# Side-chain changes in a nanobody against an Enterobacterales protein

The target is an unassigned protein from Enterobacterales, or possibly one domain of it: MKRIAILLILFFSTIVFAKPKSDNGDLKGLQELMITSKFAGMCGTIKQMATFQESTKMPGGDEFLQRFLTTEQARLGMNPQEFLEACQKSISAYTNYYNLTSDK

The starting nanobody, numbered sequentially along its chain: QLQLVESGGGLVQAGGSLRLSCTASGFALRMGWFRQGPGKEREFVASIVVISDITYYADSVKGRFTISRDNAKNTLYLQMNSLKSEDTAVYYCAASKTWNSGRPLIEEGYDYWGKGTRVTVSS

Predicted starting complex, target first:
Amino acid sequence: MKRIAILLILFFSTIVFAKPKSDNGDLKGLQELMITSKFAGMCGTIKQMATFQESTKMPGGDEFLQRFLTTEQARLGMNPQEFLEACQKSISAYTNYYNLTSDK
Amino acid sequence: QLQLVESGGGLVQAGGSLRLSCTASGFALRMGWFRQGPGKEREFVASIVVISDITYYADSVKGRFTISRDNAKNTLYLQMNSLKSEDTAVYYCAASKTWNSGRPLIEEGYDYWGKGTRVTVSS
């Protein structure tokens, strides 16, 4: 009884050191999803502003979009090409996550 | 500066298809295709706003041509279907680094140009 209980305790202690893979993997996946979704939302808003300006052709709107994009790219530490690639990748990744529950 | 290199031109029979490519050496906010037929002035074909993917087409190519872009390769495409003899031209890639939402259909809206690729449509 006591020796079997000691072996079980030592065995549980060893299992506790070898924690299940759910600790950091699940949190990392959730973090990646949240960051990707936030960035995709920002890119989608910028696309809508560009669409709005193309249709309305408001005076000063072209200069605003130019300056706004330059400022955002600088804030993110990205050159224009890096920014475009990040937008495309984040929107694509977001779309893939969104469609995971769609069996079609 | 920004360099544009076209490729994919050639000889094709009427009713056929051809895909043109234009690789850019850097960022552009707007890219497009123009063409110049024998004895004609250069004319607008299609353009795309790189960020928003808004497209414009000349009436003469609408429904037959499709403009698209691959951001990872920084490459513009023109898929040309149902080709006609009047599509025979030198096709030029063009780009702008500025928003010029009021000038998407004219040459003055584009500051950077490729050397062109020849497309010949035989009947």

Nothing here has been measured at the bench; every structure and every effect on binding is a computed prediction.

## The CDR2 and CDR3 loops

The binder bearing I51N and T98Y is predicted to stick to the target less well than the starting sequence, which remains the working design. Originally, I51 in CDR2 rests against target L84, and T98 in CDR3 only grazes target Q66. The variant has no reliable bound structure. A polar amide may suit the leucine poorly, or the tyrosine may be too bulky.

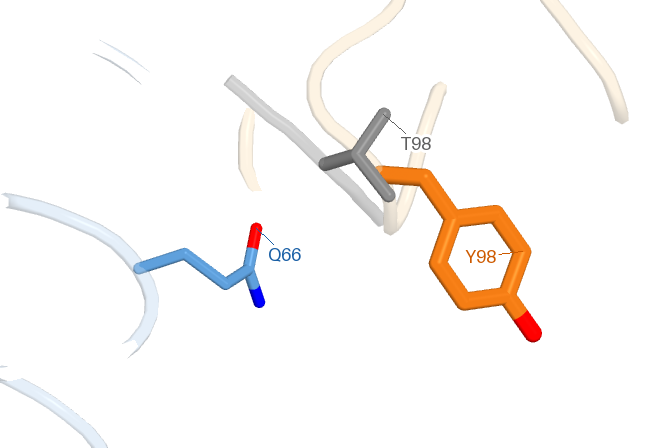
T98Y near target Q66, overlaid on the earlier pose, with the old side chain gray, the new one orange and target residues blue. Dashes in these pictures mark polar contacts in a single prediction; only those that persist from model to model count as bonds in the text.

In the V50L and W99R variant, the binder's modelled hold on the target is weaker. Binder V50 normally touches target L84, while W99 spreads across target A50, D62, L65, Q66 and L69 and makes a backbone hydrogen bond to Q66. The variant cannot be placed with confidence. A charged arginine seems a poor partner for those leucines, although V50L may contribute.

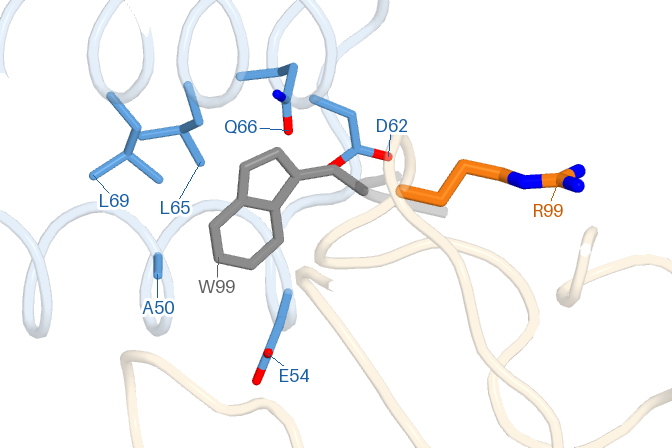
W99R among target A50, E54, D62, L65, Q66 and L69.

The computed binding call for V50I with S101N is a loss. Isoleucine enlarges the binder side chain facing target L84, and asparagine replaces a CDR3 serine that lies against target E54 and hydrogen-bonds to D62. Either site may be short of room, but the new geometry is too uncertain to say.

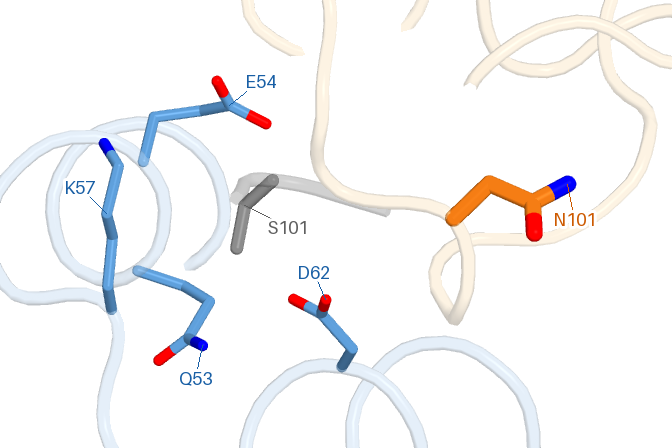
S101N superimposed on the earlier pose, with target Q53, E54, K57 and D62.

For binding to the target, S52T with Y56R is predicted to be detrimental. Binder S52 only brushes target K47, A50 and T51, and Y56 hydrogen-bonds to target E54. Arginine could in principle pair with that glutamate, but no dependable complex emerges, so the cause stays open.

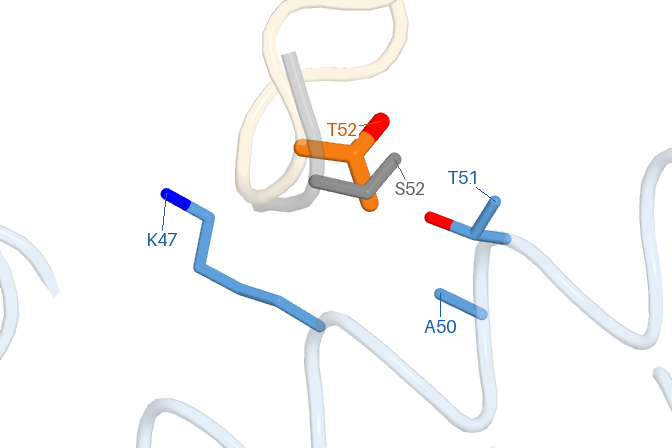
S52T beside target K47, A50 and T51.

## CDR3 and the surface around target L65

The binder bearing W99L is expected to stick about as well as the working design. Leucine keeps target A50 and L65 and adds Q53, giving up the tryptophan's contacts with D62, Q66 and L69. Meanwhile binder L29, T98 and S101 pick up target L69, Q66 and K57, respectively. A smaller hydrophobic residue seems adequate here, perhaps because its neighbors compensate, but W99 stays.

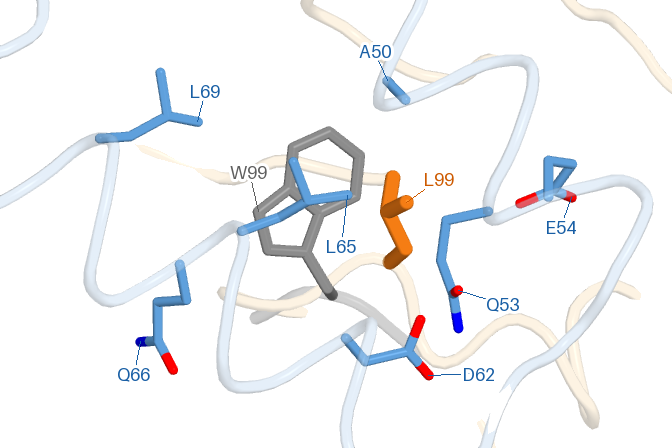
W99L with target A50, Q53, E54, D62, L65, Q66 and L69.

In the W99L and L105S variant, the predicted hold is essentially unchanged. Binder position 105 has no lasting target contact as either residue, and L99 now rests only on target L65. Binder L29 gains target Q66 and I51 gains target I46 and K47, while framework residue N71 loses its backbone hydrogen bond to target Q81. These shifts may cancel out, and neither substitution is kept.

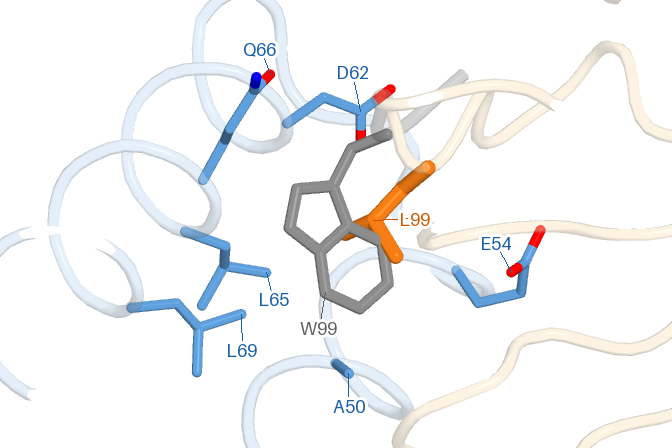
W99L in the paired variant, with target A50, E54, D62, L65, Q66 and L69.

## CDR2 beside target E54

The computed call for V49H with I54L is a gain in binding, and this variant becomes the working design. Binder H49 only skims target E54, which valine packed against, and L54 touches target T51 and E54 just as isoleucine did. The new packing lies in between: binder I51 and S52 meet target A50, and D53 leans on its salt-bridge partner, target K47. The loop may sit more snugly, though this pair alone cannot show which substitution helps.

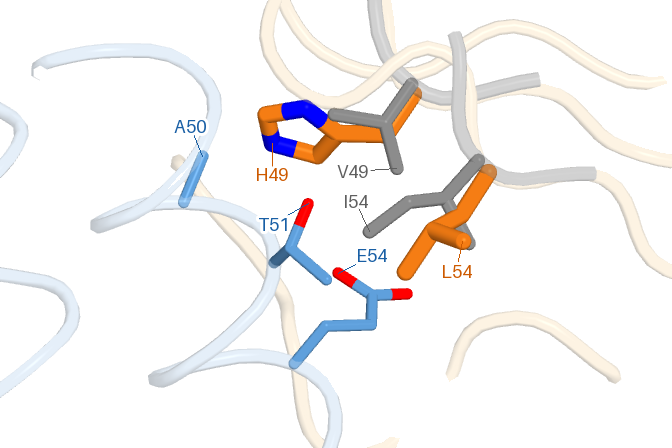
V49H and I54L next to target A50, T51 and E54.

## The loops around target A50, D62 and Q66

For binding, F27H with W99H is predicted to be strongly detrimental. In the working design, F27 in CDR1 lies on target P80 and L84, and W99 covers target A50, D62, L65 and Q66. Both become smaller, more polar rings, and no trustworthy pose remains. Since leucine is tolerated at 99, polarity seems a likelier problem there than size, though F27H may share the blame.

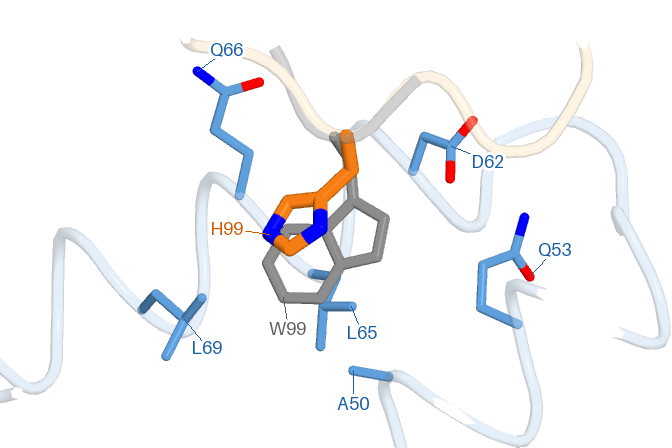
W99H amid target A50, Q53, D62, L65, Q66 and L69.

The binder bearing S52Q and G102D is modelled as sticking far worse than the working design. Binder S52 sits against target A50, while G102 lightly touches target K57 and D62. The variant's position on the target is unresolved. Glutamine may be too long for its site, and aspartate could restrict the loop or repel D62.

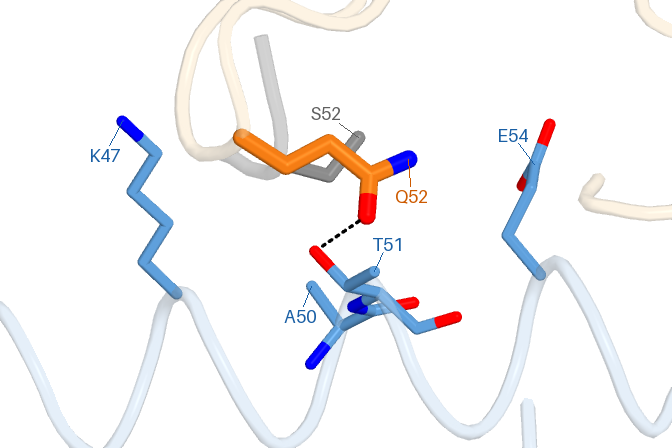
S52Q with target K47, A50, T51 and E54.

In the S101W variant, the computed hold on the target is much weaker. The binder's serine nestles against target Q53 and E54 and hydrogen-bonds to D62 through both side-chain and backbone interactions. Tryptophan yields no convincing bound arrangement. This single substitution suggests a tight polar site, where a hydroxyl fits and a large ring does not.

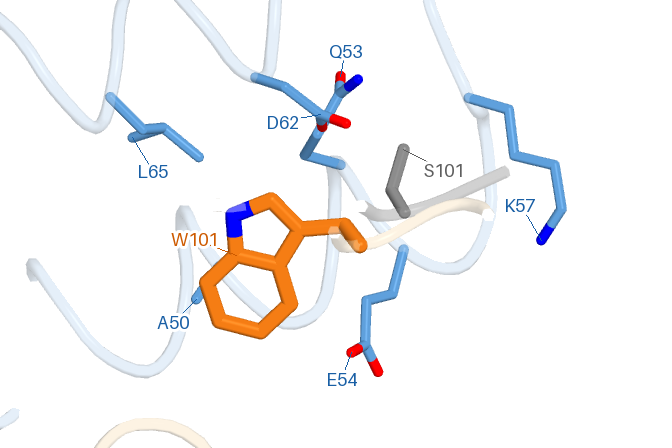
S101W surrounded by target A50, Q53, E54, K57, D62 and L65.

The predicted binding call for L29K is a large loss. Binder L29, in CDR1, lies against target Q66, and with lysine there the complex cannot be modelled reliably. One plausible reason is that the charged amine is partly shielded from water without finding a suitable partner.

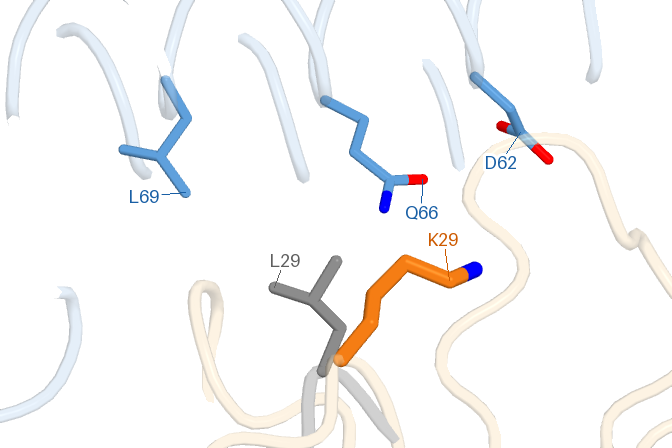
L29K laid over the earlier pose, near target D62, Q66 and L69.

For binding to the target, S101D with G102M is expected to be very harmful. Aspartate puts a negative charge where the binder's serine hydrogen-bonds to target D62, with E54 also close. Methionine adds bulk where glycine just reaches target K57 and D62. Charge repulsion is a reasonable guess, but there is no firm structure to check it against.

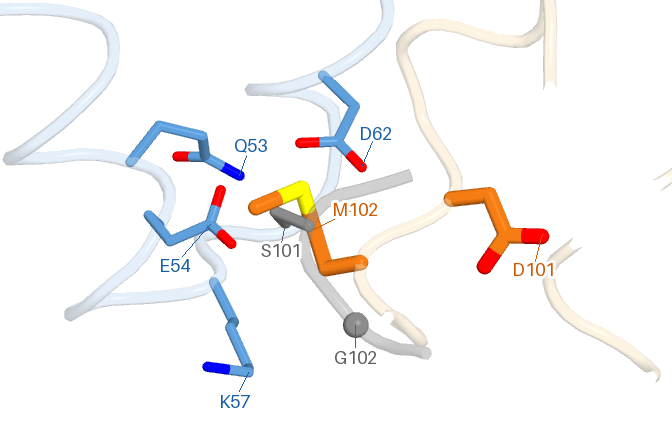
S101D and G102M placed on the earlier pose, with target Q53, E54, K57 and D62.

## CDR2 over target T51

The binder bearing L54I is predicted to stick better than the working design, and takes its place. Both side chains rest on target T51 and E54, so the contacts do not explain the difference. With the original isoleucine restored, the binder differs from the start only by V49H, which points to the histidine as the source of the earlier paired gain.

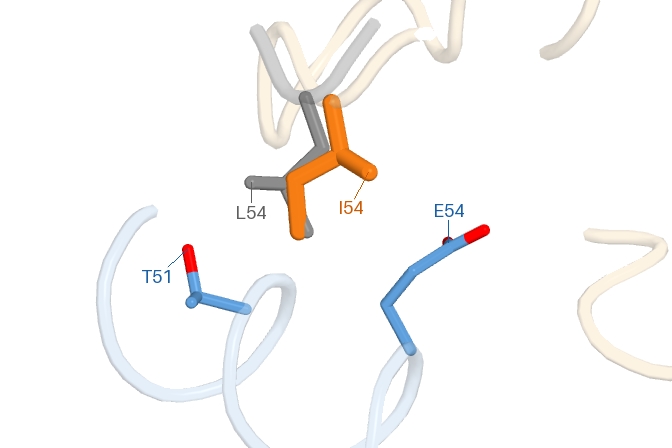
L54I against target T51 and E54.

## Contacts with target Q66 and A50

In the W99Y variant, the modelled hold is far weaker. Tyrosine retains target A50, D62 and L65 and the backbone hydrogen bond to Q66, but stops packing against Q66. Binder L29 and K97 also lose Q66, and I51 loses target L69, although S101 gains packing with target Q53 and E54. Given leucine's earlier tolerance, the tyrosine's hydroxyl or shape may be what suits this patch poorly.

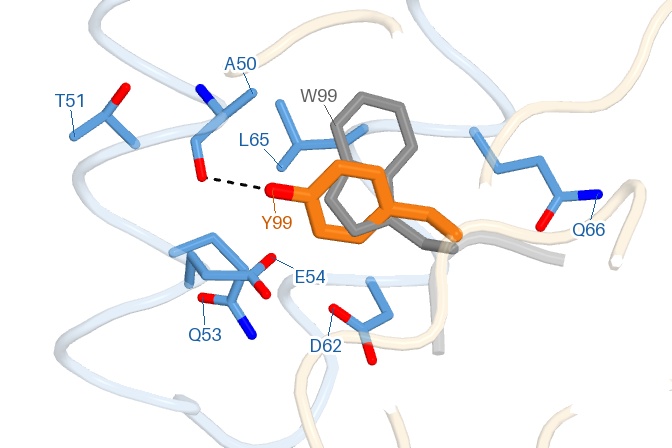
W99Y with target A50, T51, Q53, E54, D62, L65 and Q66.

The computed binding call for K97R with W99Y is a heavy loss. Binder K97's backbone hydrogen bond to target Q66 gives way to a glancing touch. This time Y99 covers target D62, L65, Q66 and L69 but misses A50. Binder L29 and I51 again lose target Q66 and L69, and N100 loses a backbone hydrogen bond to target D62. New packing by binder I51 and S101 apparently cannot compensate, and arginine does not rescue the tyrosine.

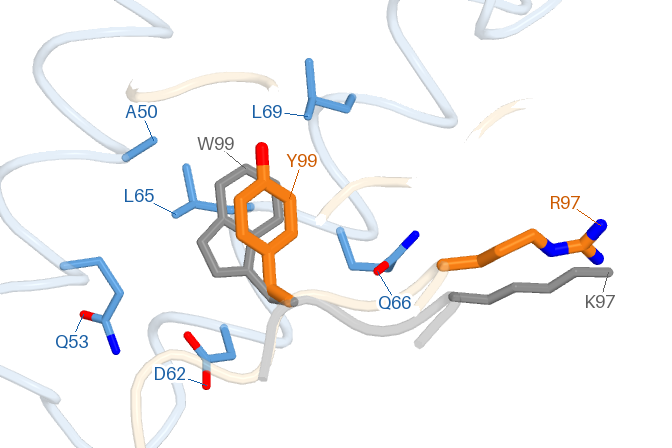
K97R and W99Y near target A50, Q53, D62, L65, Q66 and L69.

For binding, S52N is predicted to be highly detrimental. Asparagine keeps the serine's contact with target A50 and even adds a hydrogen bond to its backbone. However, binder D53 stops packing against target K47, and N100 loses its backbone bond to target D62. The larger side chain may nudge the loops out of place, which would also fit the paired variants carrying threonine or glutamine here.

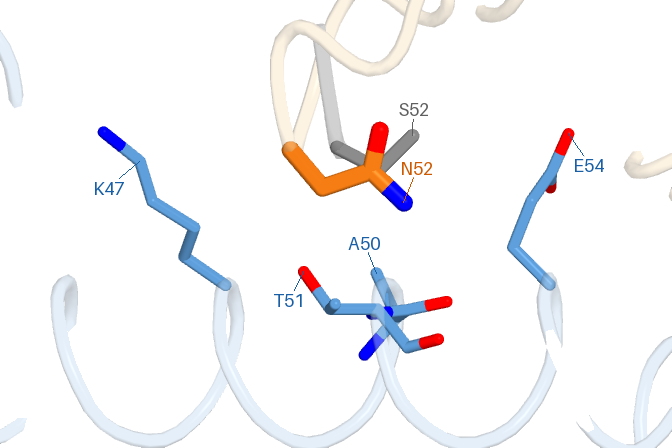
S52N alongside target K47, A50, T51 and E54.

## CDR1 at target P80 and Q66

The binder bearing F27N and L29Y is expected to stick better, and becomes the working design. Binder N27 keeps target P80 but gives up the phenylalanine's contact with L84, while Y29 takes over the leucine's place on target Q66. An aromatic ring may offer that glutamine a broader surface without lysine's charge. Still, the contacts show no clear cause, and neither substitution is tested alone.

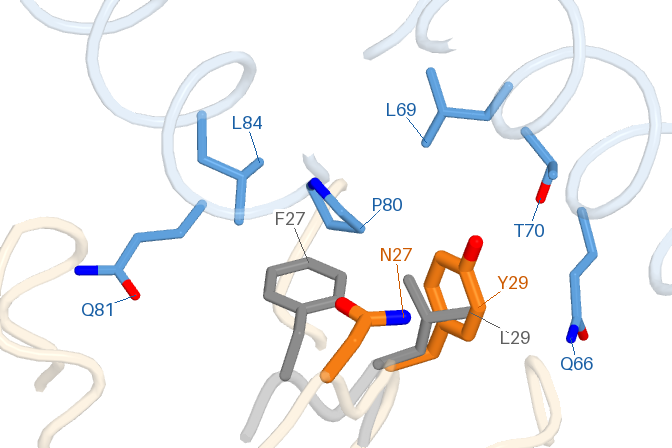
F27N and L29Y with target Q66, L69, T70, P80, Q81 and L84.

## The charged target residues K47 and D62

In the D53N and S101Y variant, the predicted hold is far weaker. Asparagine removes the charge behind binder D53's salt bridge to target K47, and tyrosine replaces a serine that now hydrogen-bonds to target Q53 and D62. No credible pose results. The outcome echoes S101W, though the missing charge may matter too.

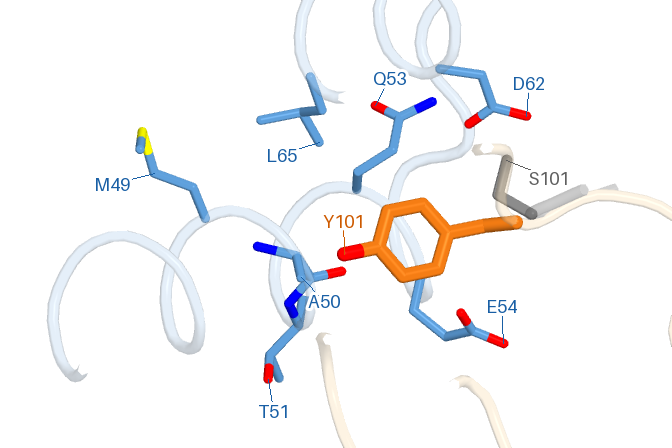
S101Y set onto the earlier pose, among target M49, A50, T51, Q53, E54, D62 and L65.

## What this target wants from a binder

The best design overall carries F27N, L29Y and V49H. It has a confidently modelled interface and is predicted to bind far better than the start.

Its sequence: QLQLVESGGGLVQAGGSLRLSCTASGNAYRMGWFRQGPGKEREFVASIHVISDITYYADSVKGRFTISRDNAKNTLYLQMNSLKSEDTAVYYCAASKTWNSGRPLIEEGYDYWGKGTRVTVSS

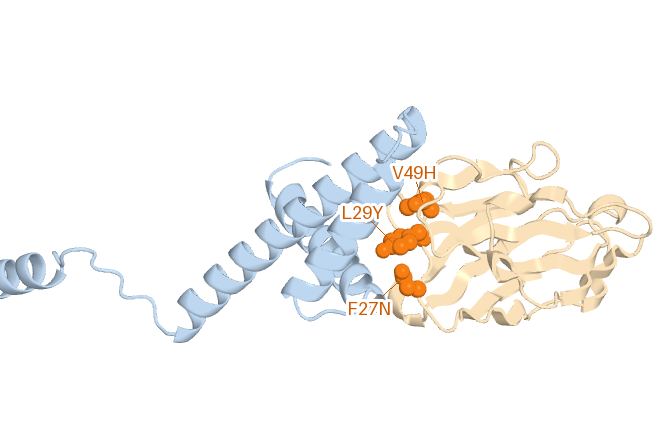
The whole final complex, with the target pale blue, the binder pale orange and side chains that differ from the start as orange spheres.

The predictions favor a CDR3 with a hydrophobic side chain at 99 and a small hydrogen-bonding one at 101. Binder W99 covers target A50, D62, L65, Q66 and L69, with leucine a comparable alternative in the starting background. Binder S101 bonds to target Q53 and D62, supported by backbone hydrogen bonds linking binder K97 to target Q66 and binder N100 to target D62.

In and around CDR2, they favor histidine at 49, a small serine at 52 against target A50, and isoleucine over leucine at 54. Binder V50 and I51 supply nonpolar surface for target L84, A50 and L69. Binder D53 pairs with target K47, and Y56 joins binder R30 in engaging target E54, although these contacts are never tested individually. In CDR1, the favored combination is N27 on target P80 with Y29 on target Q66, while the unchanged framework residues N71 and A72 bond to target Q81.

The predictions argue against lysine at binder position 29, tyrosine at 99, and anything tried in place of serine at 52 or 101. Evidence from paired substitutions also counsels against arginine or histidine at 99, replacing glycine at 102, or removing the charge at 53.